The target was the Activator of Hsp90 ATPase homologue 1/2-like C-terminal domain-containing protein from Pseudovibrio.

Target sequence: MTSGETGVLEQFSLCKADIRLPTNAQTAYSCFLEKLDAWWPPEYRFSPEGVLGLEPLTGGSCYEDVEDGRRLQWGTIQKLEEGRKIVLSWQVSPKRLLIETPQQSGIVTIDFIDVEDGAQVNLVHSHFERYGDGWREYLRAMNSSAGWPYCLSKLKVYITRY

Starting minibinder sequence: NKDDYTDNDGPLSNFTGKPDATLEKLDGDTYLLKDEDGVEVKGKAVGETEDQIDLLVRDKKENRFAFVEIKLKDGKVVEAIVSYIM

A model of the two together, with the target as the first chain:
């Protein structure tokens, strides 16, 4: 019996990032859902002029509309708790191919928590093993200073400026 | 940031990044990383410590960005990882 092995496996399949914002949780939640196109890093879009959006309902598409008229679906909303939580599948593979089946993808959970002088935003990207070959390297990239932490820093810049 | 990345012809997926990779410092914080097969990755450092150099690069063939982690020990590359972002 090896209880330590369970903890190690969970450790290797998770990516976490967080920020503290000067706004309340509802505002941060709404900004994430409604203003993605305004704050998401342009260098992480499939097209330089792609337009990003999230359909705010269970089963809704996380998408990018590209200049040639295609709608690229990079995720699917799994759950929304107004002002508190967004759960979505991240449907981009390590080779940057779109994954059609949400169940073959990792899960991004974002919690928005009111605190004394603002809001805490906690992001967990879990189940990287579902991506298959290359998932460990992918986890490290998403967890790097250029990955999810960078994306959250852009959200913070946007909220603080606008 | 656009100012902090360097274009690479690609595909960066061909880079192996194993212990045989070599690192050469060029002008102005720019580094050239080569694997044992001669595949090159070139970039300007976006982070640099005694034991790690980080590059942000664009793979022009794949049209996407990658984070390159170059781990050093005693000035030698001990690991170099190309990880595609988003």
């Amino acid at each position: 019996m090896t209880s330590g092995e369970t903890g190690v496996l969970e450790q290797f399949s998770l990516c976490k990032a967080d920020i503290r914002l000067p706004t309340n949780a509802q505002t941060a939640y709404s900004c994430f859902l409604e203003k993605l196109d305004a704050w998401w890093p342009p260098e992480y879009r499939f097209s330089p002029e792609g337009v990003l959006g999230l359909e705010p309902l269970t089963g809704g598409s996380c998408y990018e509309d590209v200049e040639d008229g295609r709608r690229l679906q990079w995720g699917t909303i799994q759950k929304l708790e107004e002002g508190r939580k967004i759960v979505l599948s991240w449907q981009v593979s390590p080779k940057r191919l779109l994954i059609e089946t949400p169940q073959q993808s990792g899960i991004v959970t974002i919690d928005f928590i009111d605190v004394e002088d603002g809001a805490q935003v906690n992001l967990v990207h879990s189940h990287f093993e579902r991506y298959g070959d290359g998932w460990r390297e992918y986890l490290r990239a998403m967890n790097s200073s250029a990955g999810w932490p960078y994306c959250l820093s852009k959200l913070k810049v946007y909220i603080t400026r606008y | 940031n656009k100012d902090d990345y360097t274009d690479n012809d690609g595909p960066l997926s061909n880079f192996t990044g194993k212990p045989d990779a070599t690192l050469e410092k060029l002008d102005g914080d720019t580094y050239l990383l080569k694997d044992e097969d001669g595949v090159e990755v070139k970039g300007k450092a976006v982070g640099e410590t005694e034991d790690q150099i980080d590059l942000l690069v664009r793979d022009k063939k794949e049209n996407r960005f990658a984070f390159v982690e170059i781990k050093l020990k005693d000035g030698k590359v001990v690991e170099a990882i190309v990880s595609y972002i988003m």

All structures and changes in binding described here were predicted by computation, and none was measured.

## Variant 1: M86F

The binder's C-terminal residue, Met86, lay among Trp40, Tyr44, Trp90, Met142, Gly147, Trp148 and Cys151 of the target. Its replacement by phenylalanine was predicted to be neutral, and methionine was retained. Phe86 kept the same neighbors and added a backbone hydrogen bond to target Arg96, suggesting that this largely aromatic pocket could accept either nonpolar side chain.

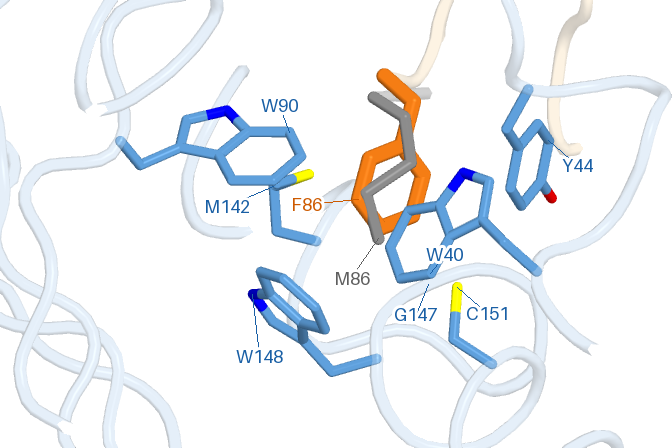
M86F is shown with the old side chain in gray, the new one in orange and target residues, including Trp40, Trp90 and Trp148, in blue. The close-ups each come from a single predicted structure, whose polar contacts are dashed; the discussion ignores those that don't recur across predictions.

## Variant 2: F65E

Phe65, on the binder's fifth strand, rested against target Glu43 and Tyr44. Glutamate here was predicted to diminish binding, and the variant could not be placed reliably on the target. A negative charge beside Glu43, together with lost nonpolar contact, was a plausible cause.

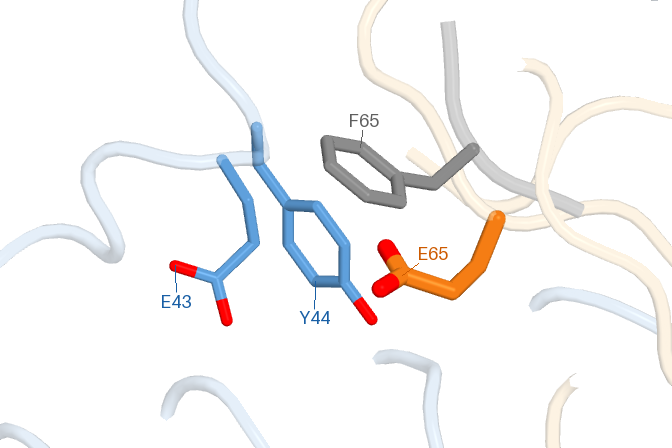
F65E is shown with target Glu43 and Tyr44.

## Variant 3: G47K+F65V

Gly47, on the binder's third strand, had no lasting contact with the target, whereas Phe65 touched target Glu43 and Tyr44. The pair of mutations was computed to be favorable, and this variant became the best design so far. Lys47 also lacked a steady partner, while Val65 met target Tyr44 and Arg96. The binder shifted, bringing its Tyr5 against target Pro42 and Pro48 and its Val46 against Tyr150. Its Met86 left target Trp40, and its Arg64 parted from target Arg96, possibly easing charge repulsion. Neither mutation could be credited individually.

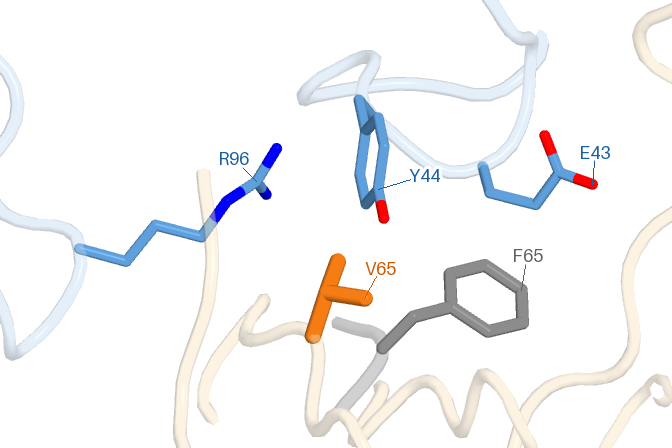
F65V is shown with target Glu43, Tyr44 and Arg96.

## Variant 4: I85P

In the binder's C-terminal loop, Ile85 contacted target Tyr44, Ala141, Met142 and Ala146. Proline was predicted to boost binding greatly and was carried forward with G47K+F65V. Pro85 kept these contacts except Met142. Binder Met86 regained target Trp40, binder Arg64 and Val65 met Arg96 and Glu43 respectively, and the recently gained contacts of binder Tyr5 and Val46 disappeared. Because proline restricts the backbone, it may have held the terminus in a shape suited to the pocket.

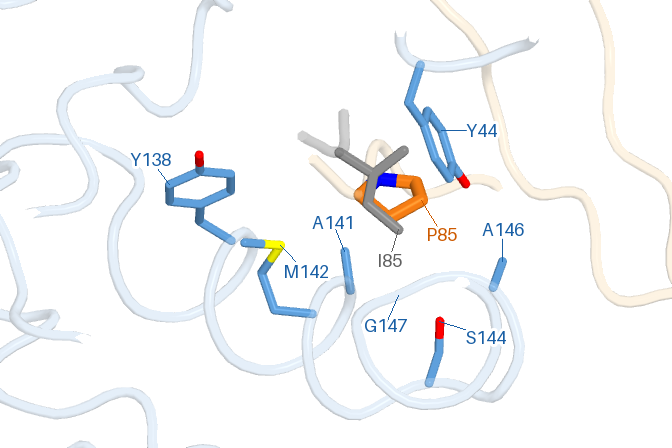
I85P is shown among target residues including Tyr44, Ala141, Met142 and Ala146.

## Variant 5: R64V+E69V

On the fifth strand, binder Arg64 lay against target Arg96 and hydrogen-bonded to the backbone of Pro94, while binder Glu69 formed a salt bridge with target Arg140. The calculation strongly disfavored changing both to valine, and no dependable bound arrangement emerged. Valine's side chain can make neither polar interaction, which probably mattered, although the two losses could not be separated.

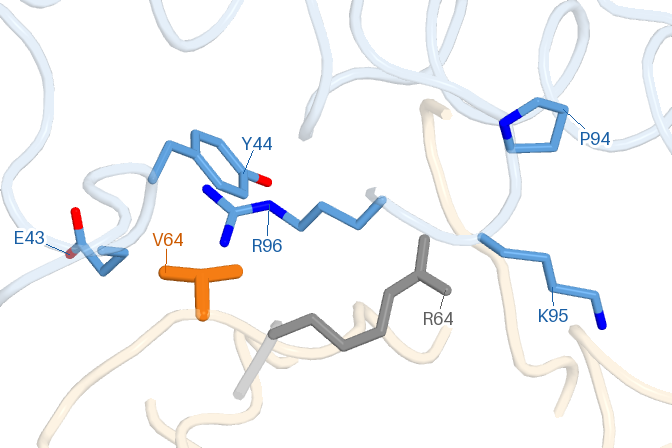
R64V is shown near target Pro94, Lys95 and Arg96, with the variant superimposed on the earlier design's pose.

## Variant 6: I81R

Ile81, on the binder's sixth strand, only grazed target Arg140. The arginine variant was inferior by the score to the best design so far. Arg81 placed a positive charge near Arg140, making repulsion a likely explanation. Binder Met86 gained a backbone hydrogen bond to target Arg96, but binder Leu56 lost contact with target Glu43.

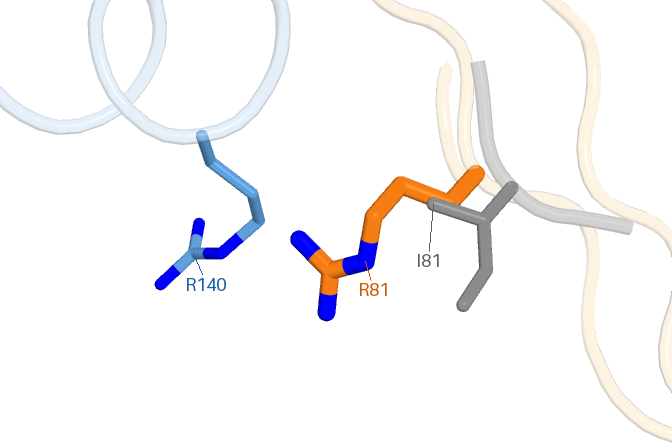
I81R is shown beside target Arg140.

## Variant 7: V65L

This mutation lengthened binder Val65, which sat against target Glu43 and Tyr44. It was predicted to be deleterious. Leu65 kept both contacts and reached target Tyr150, and binder Asp4 gained contact with Tyr150 and a salt bridge to target Lys154. Binder Leu56 again separated from Glu43, but the contacts did not clearly explain the result.

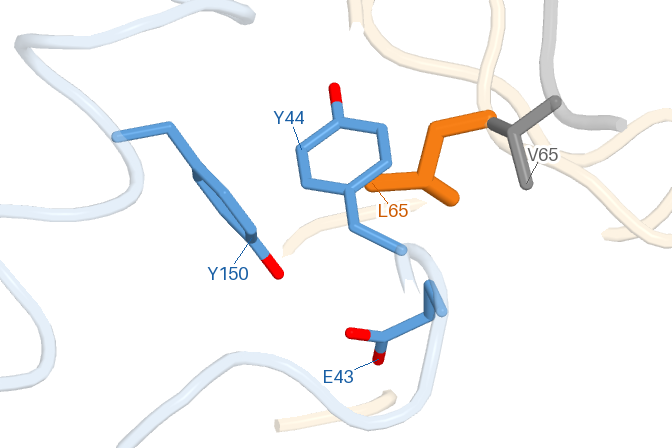
V65L is shown with target Glu43, Tyr44 and Tyr150.

## Variant 8: N63A+P85F

Asn63, on the binder's fifth strand, made only slight contact with target Arg96, while binder Pro85 nestled against Tyr44, Ala141 and Ala146. Mutating both was computed to be highly unfavorable and left the binder's placement uncertain. Exchanging a compact, rigid proline for a bulky ring may have disturbed the terminus, though N63A could also have contributed.

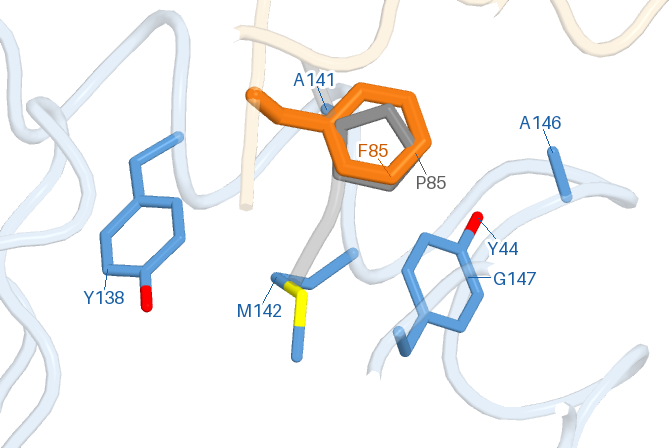
P85F is shown among target residues including Tyr44, Ala141 and Ala146.

## Variant 9: Y84W+M86Y

In the binder's terminal loop, Tyr84 brushed target Tyr138 and Ala141, and Met86 occupied the aromatic pocket. Together, the mutations were predicted to diminish binding sharply. Trp84 remained peripheral. Tyr86 reached target Val92 and hydrogen-bonded to the backbone of Tyr44, but lost Gly147, Trp148 and Cys151. Binder Asp4 engaged target Tyr150 and Lys154, while binder Leu56 left Glu43. The polar hydroxyl may have drawn residue 86 away from part of the pocket, but this variant alone could not apportion the effect.

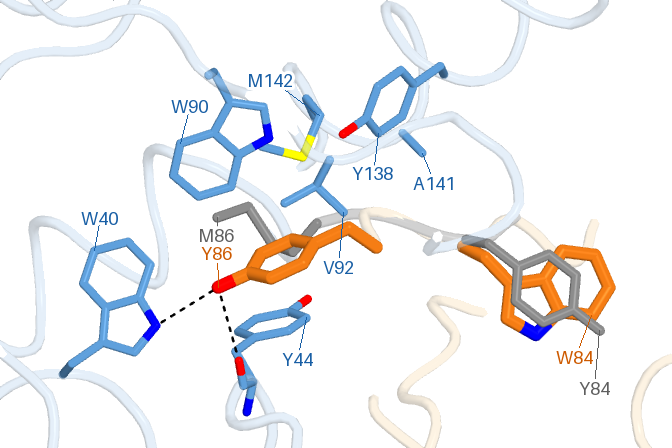
Y84W+M86Y is shown with target residues including Tyr44, Trp90, Val92 and Tyr138.

## Variant 10: I81Y+P85I

Binder Ile81 lay at the edge of target Arg140, and binder Pro85 touched Tyr44, Ala141 and Ala146. The double mutation was disfavored by the calculation. Tyr81 met target Glu137, while Ile85 kept only Tyr44 and Ala146. The binder moved, so that its Leu56 traded target Glu43 and Tyr150 for Ala146, its Phe67 gained Arg140 and Ala141, and its Arg64 lost the hydrogen bond to Pro94. This was consistent with a shaping role for proline, although the effect of I81Y was not isolated.

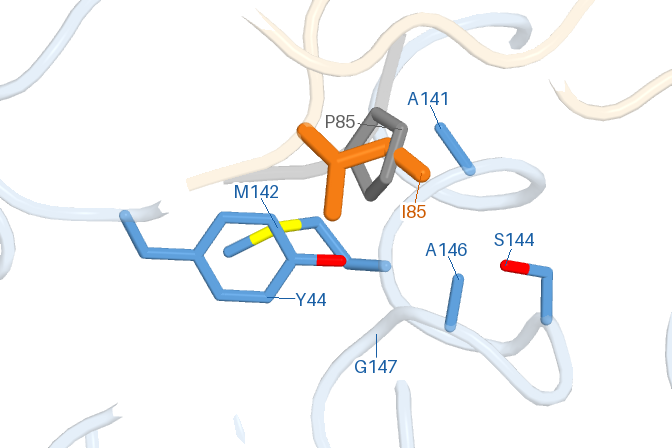
P85I is shown among target residues including Tyr44, Ala141 and Ala146.

## Variant 11: Y84W

Binder Tyr84, in marginal contact with target Tyr138 and Ala141, was next mutated on its own. Tryptophan was computed to be unfavorable. The larger ring gained no contacts, and binder Leu56 lost target Glu43, perhaps through a small readjustment. The penalty was smaller than that of Y84W+M86Y, implying that M86Y had added to the earlier loss.

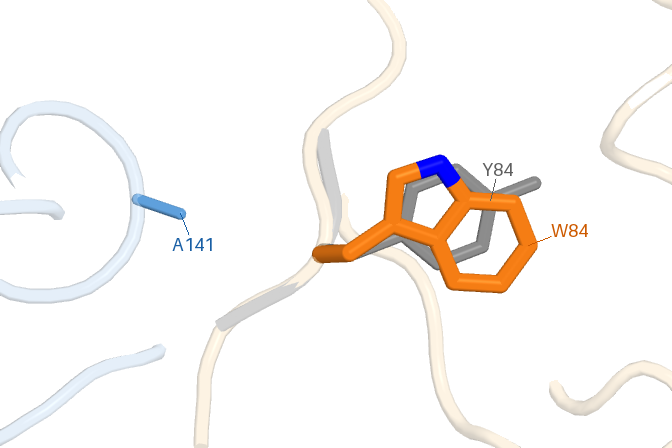
Y84W is shown beside target Ala141.

## Variant 12: Y84P

Proline replaced the same binder tyrosine, which had lightly touched target Tyr138 and Ala141. By the score, this variant was far inferior to the best design so far. Pro84 pressed against both residues as well as target Met142 and Gly147. The binder shifted, its Phe67 reaching target Tyr44 and Tyr150 and its Glu69 hydrogen-bonding to Ser145. However, its Leu56 lost Glu43 and Tyr150, and its Arg64 lost the bond to Pro94. Consecutive prolines may have redirected the loop at the expense of these interactions.

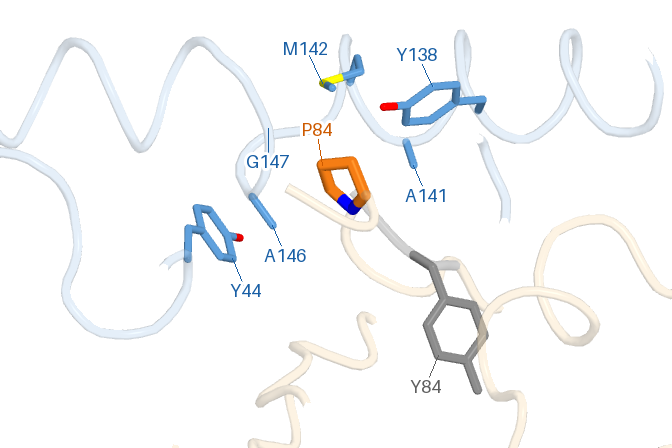
Y84P is shown with target residues including Tyr138, Ala141, Met142 and Gly147.

## Variant 13: N63E+P85M

Binder Asn63 skimmed target Arg96, and binder Pro85 sat against Tyr44, Ala141 and Ala146. Their joint replacement was predicted to be strongly deleterious, and no reliable complex was obtained. Glutamate might have attracted Arg96, but flexible methionine could not reproduce proline's backbone constraint. That loss was a plausible cause, though either mutation could have been responsible.

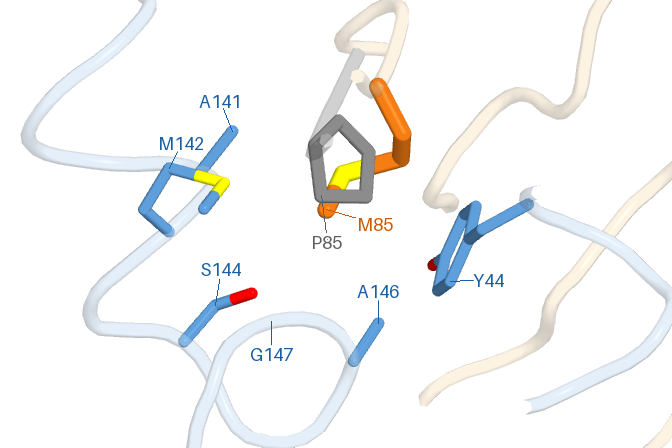
P85M is shown among target residues including Tyr44, Ala141 and Ala146.

## Variant 14: D54L

Asp54, on the binder's fourth strand, made glancing contact with target Ser145. The calculation disfavored leucine here. Leu54 touched Ser145 just as lightly, and binder Val46 gained contact with target Tyr150. The contacts offered no clear explanation, although a nonpolar side chain may have been ill suited to this edge of the interface.

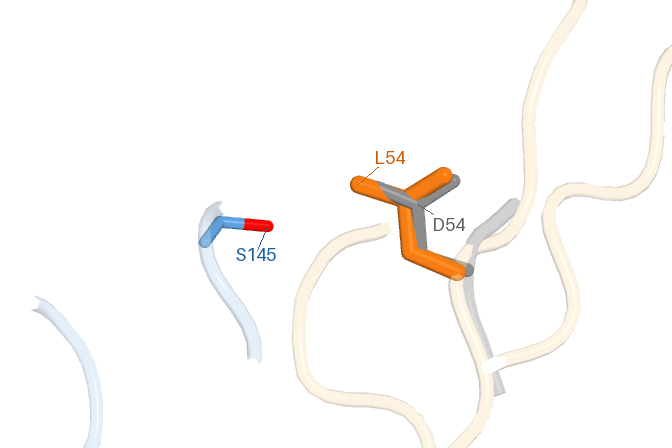
D54L is shown beside target Ser145.

## Variant 15: F67P

Phe67, on the binder's fifth strand, lay across target Ser144 and Ala146. Proline was predicted to diminish binding substantially. Both contacts survived and binder Asp4 engaged target Tyr150 and Lys154, while binder Leu56 lost Glu43. Proline lacks the backbone NH used in strand pairing, so it may have distorted the sheet facing the target.

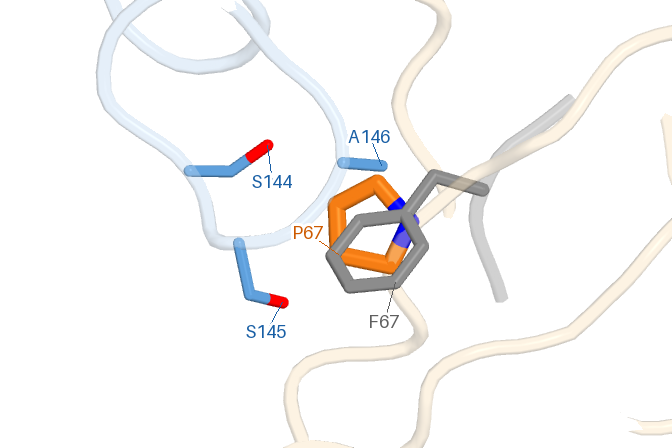
F67P is shown with target Ser144, Ser145 and Ala146.

## Variant 16: V65F

Binder Val65, in contact with target Glu43 and Tyr44, was returned to phenylalanine. The mutation was predicted to be beneficial and was kept. Phe65 touched only Glu43, and binder Lys2 gained contact with target Pro42. A flat ring may have suited this surface better than branched valine or leucine, though the contacts did not establish this. The result also cautioned against crediting F65V in variant 3, where Lys47 arrived with it and Pro85 was absent.

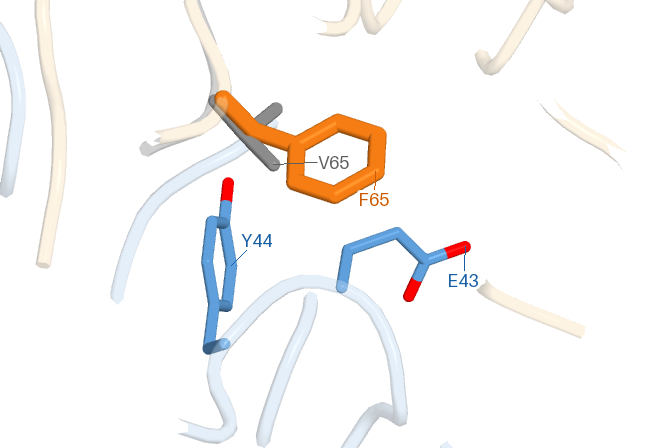
V65F is shown with target Glu43 and Tyr44.

## The final design and the target's preferences

Variant 16 was the best design overall. It differed from the start by G47K+I85P and was far superior by the score, with a confidently predicted interface.

Final sequence: NKDDYTDNDGPLSNFTGKPDATLEKLDGDTYLLKDEDGVEVKGKAVKETEDQIDLLVRDKKENRFAFVEIKLKDGKVVEAIVSYPM

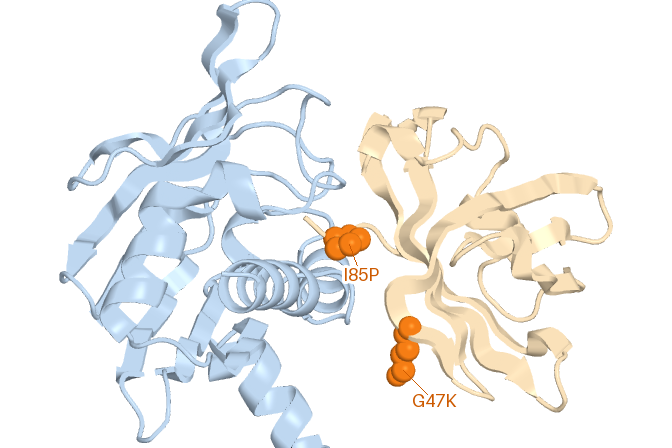
The final complex is shown with the target in pale blue, the binder in pale orange and side chains that differ from the start as orange spheres.

The predictions favored a binder anchored by its C terminus. Position 86 suited a nonpolar side chain in the target pocket lined by Trp40, Tyr44, Trp90 and Trp148, with methionine and phenylalanine comparable in the starting design. Position 85 favored proline against target Tyr44, Ala141 and Ala146, and position 84 favored tyrosine over tryptophan or proline.

Along the binder's sheet, the preferred design had Phe65 against target Glu43, Phe67 over Ser144 and Ala146, and Leu56 against Glu43 and Tyr150. Loss of the contact between Leu56 and Glu43 accompanied many disfavored variants, without being shown to be the cause. The calculations also supported keeping the binder's charged Arg64 and Glu69, tested only together, and its Asp54, while the contribution of its Lys47 remained unresolved.

The predictions argued against placing like charges beside target Glu43 or Arg140, putting proline at binder position 67 or 84, replacing Pro85 and, probably, introducing tyrosine at position 86. Added contacts alone did not ensure better predicted binding, particularly when existing ones were lost.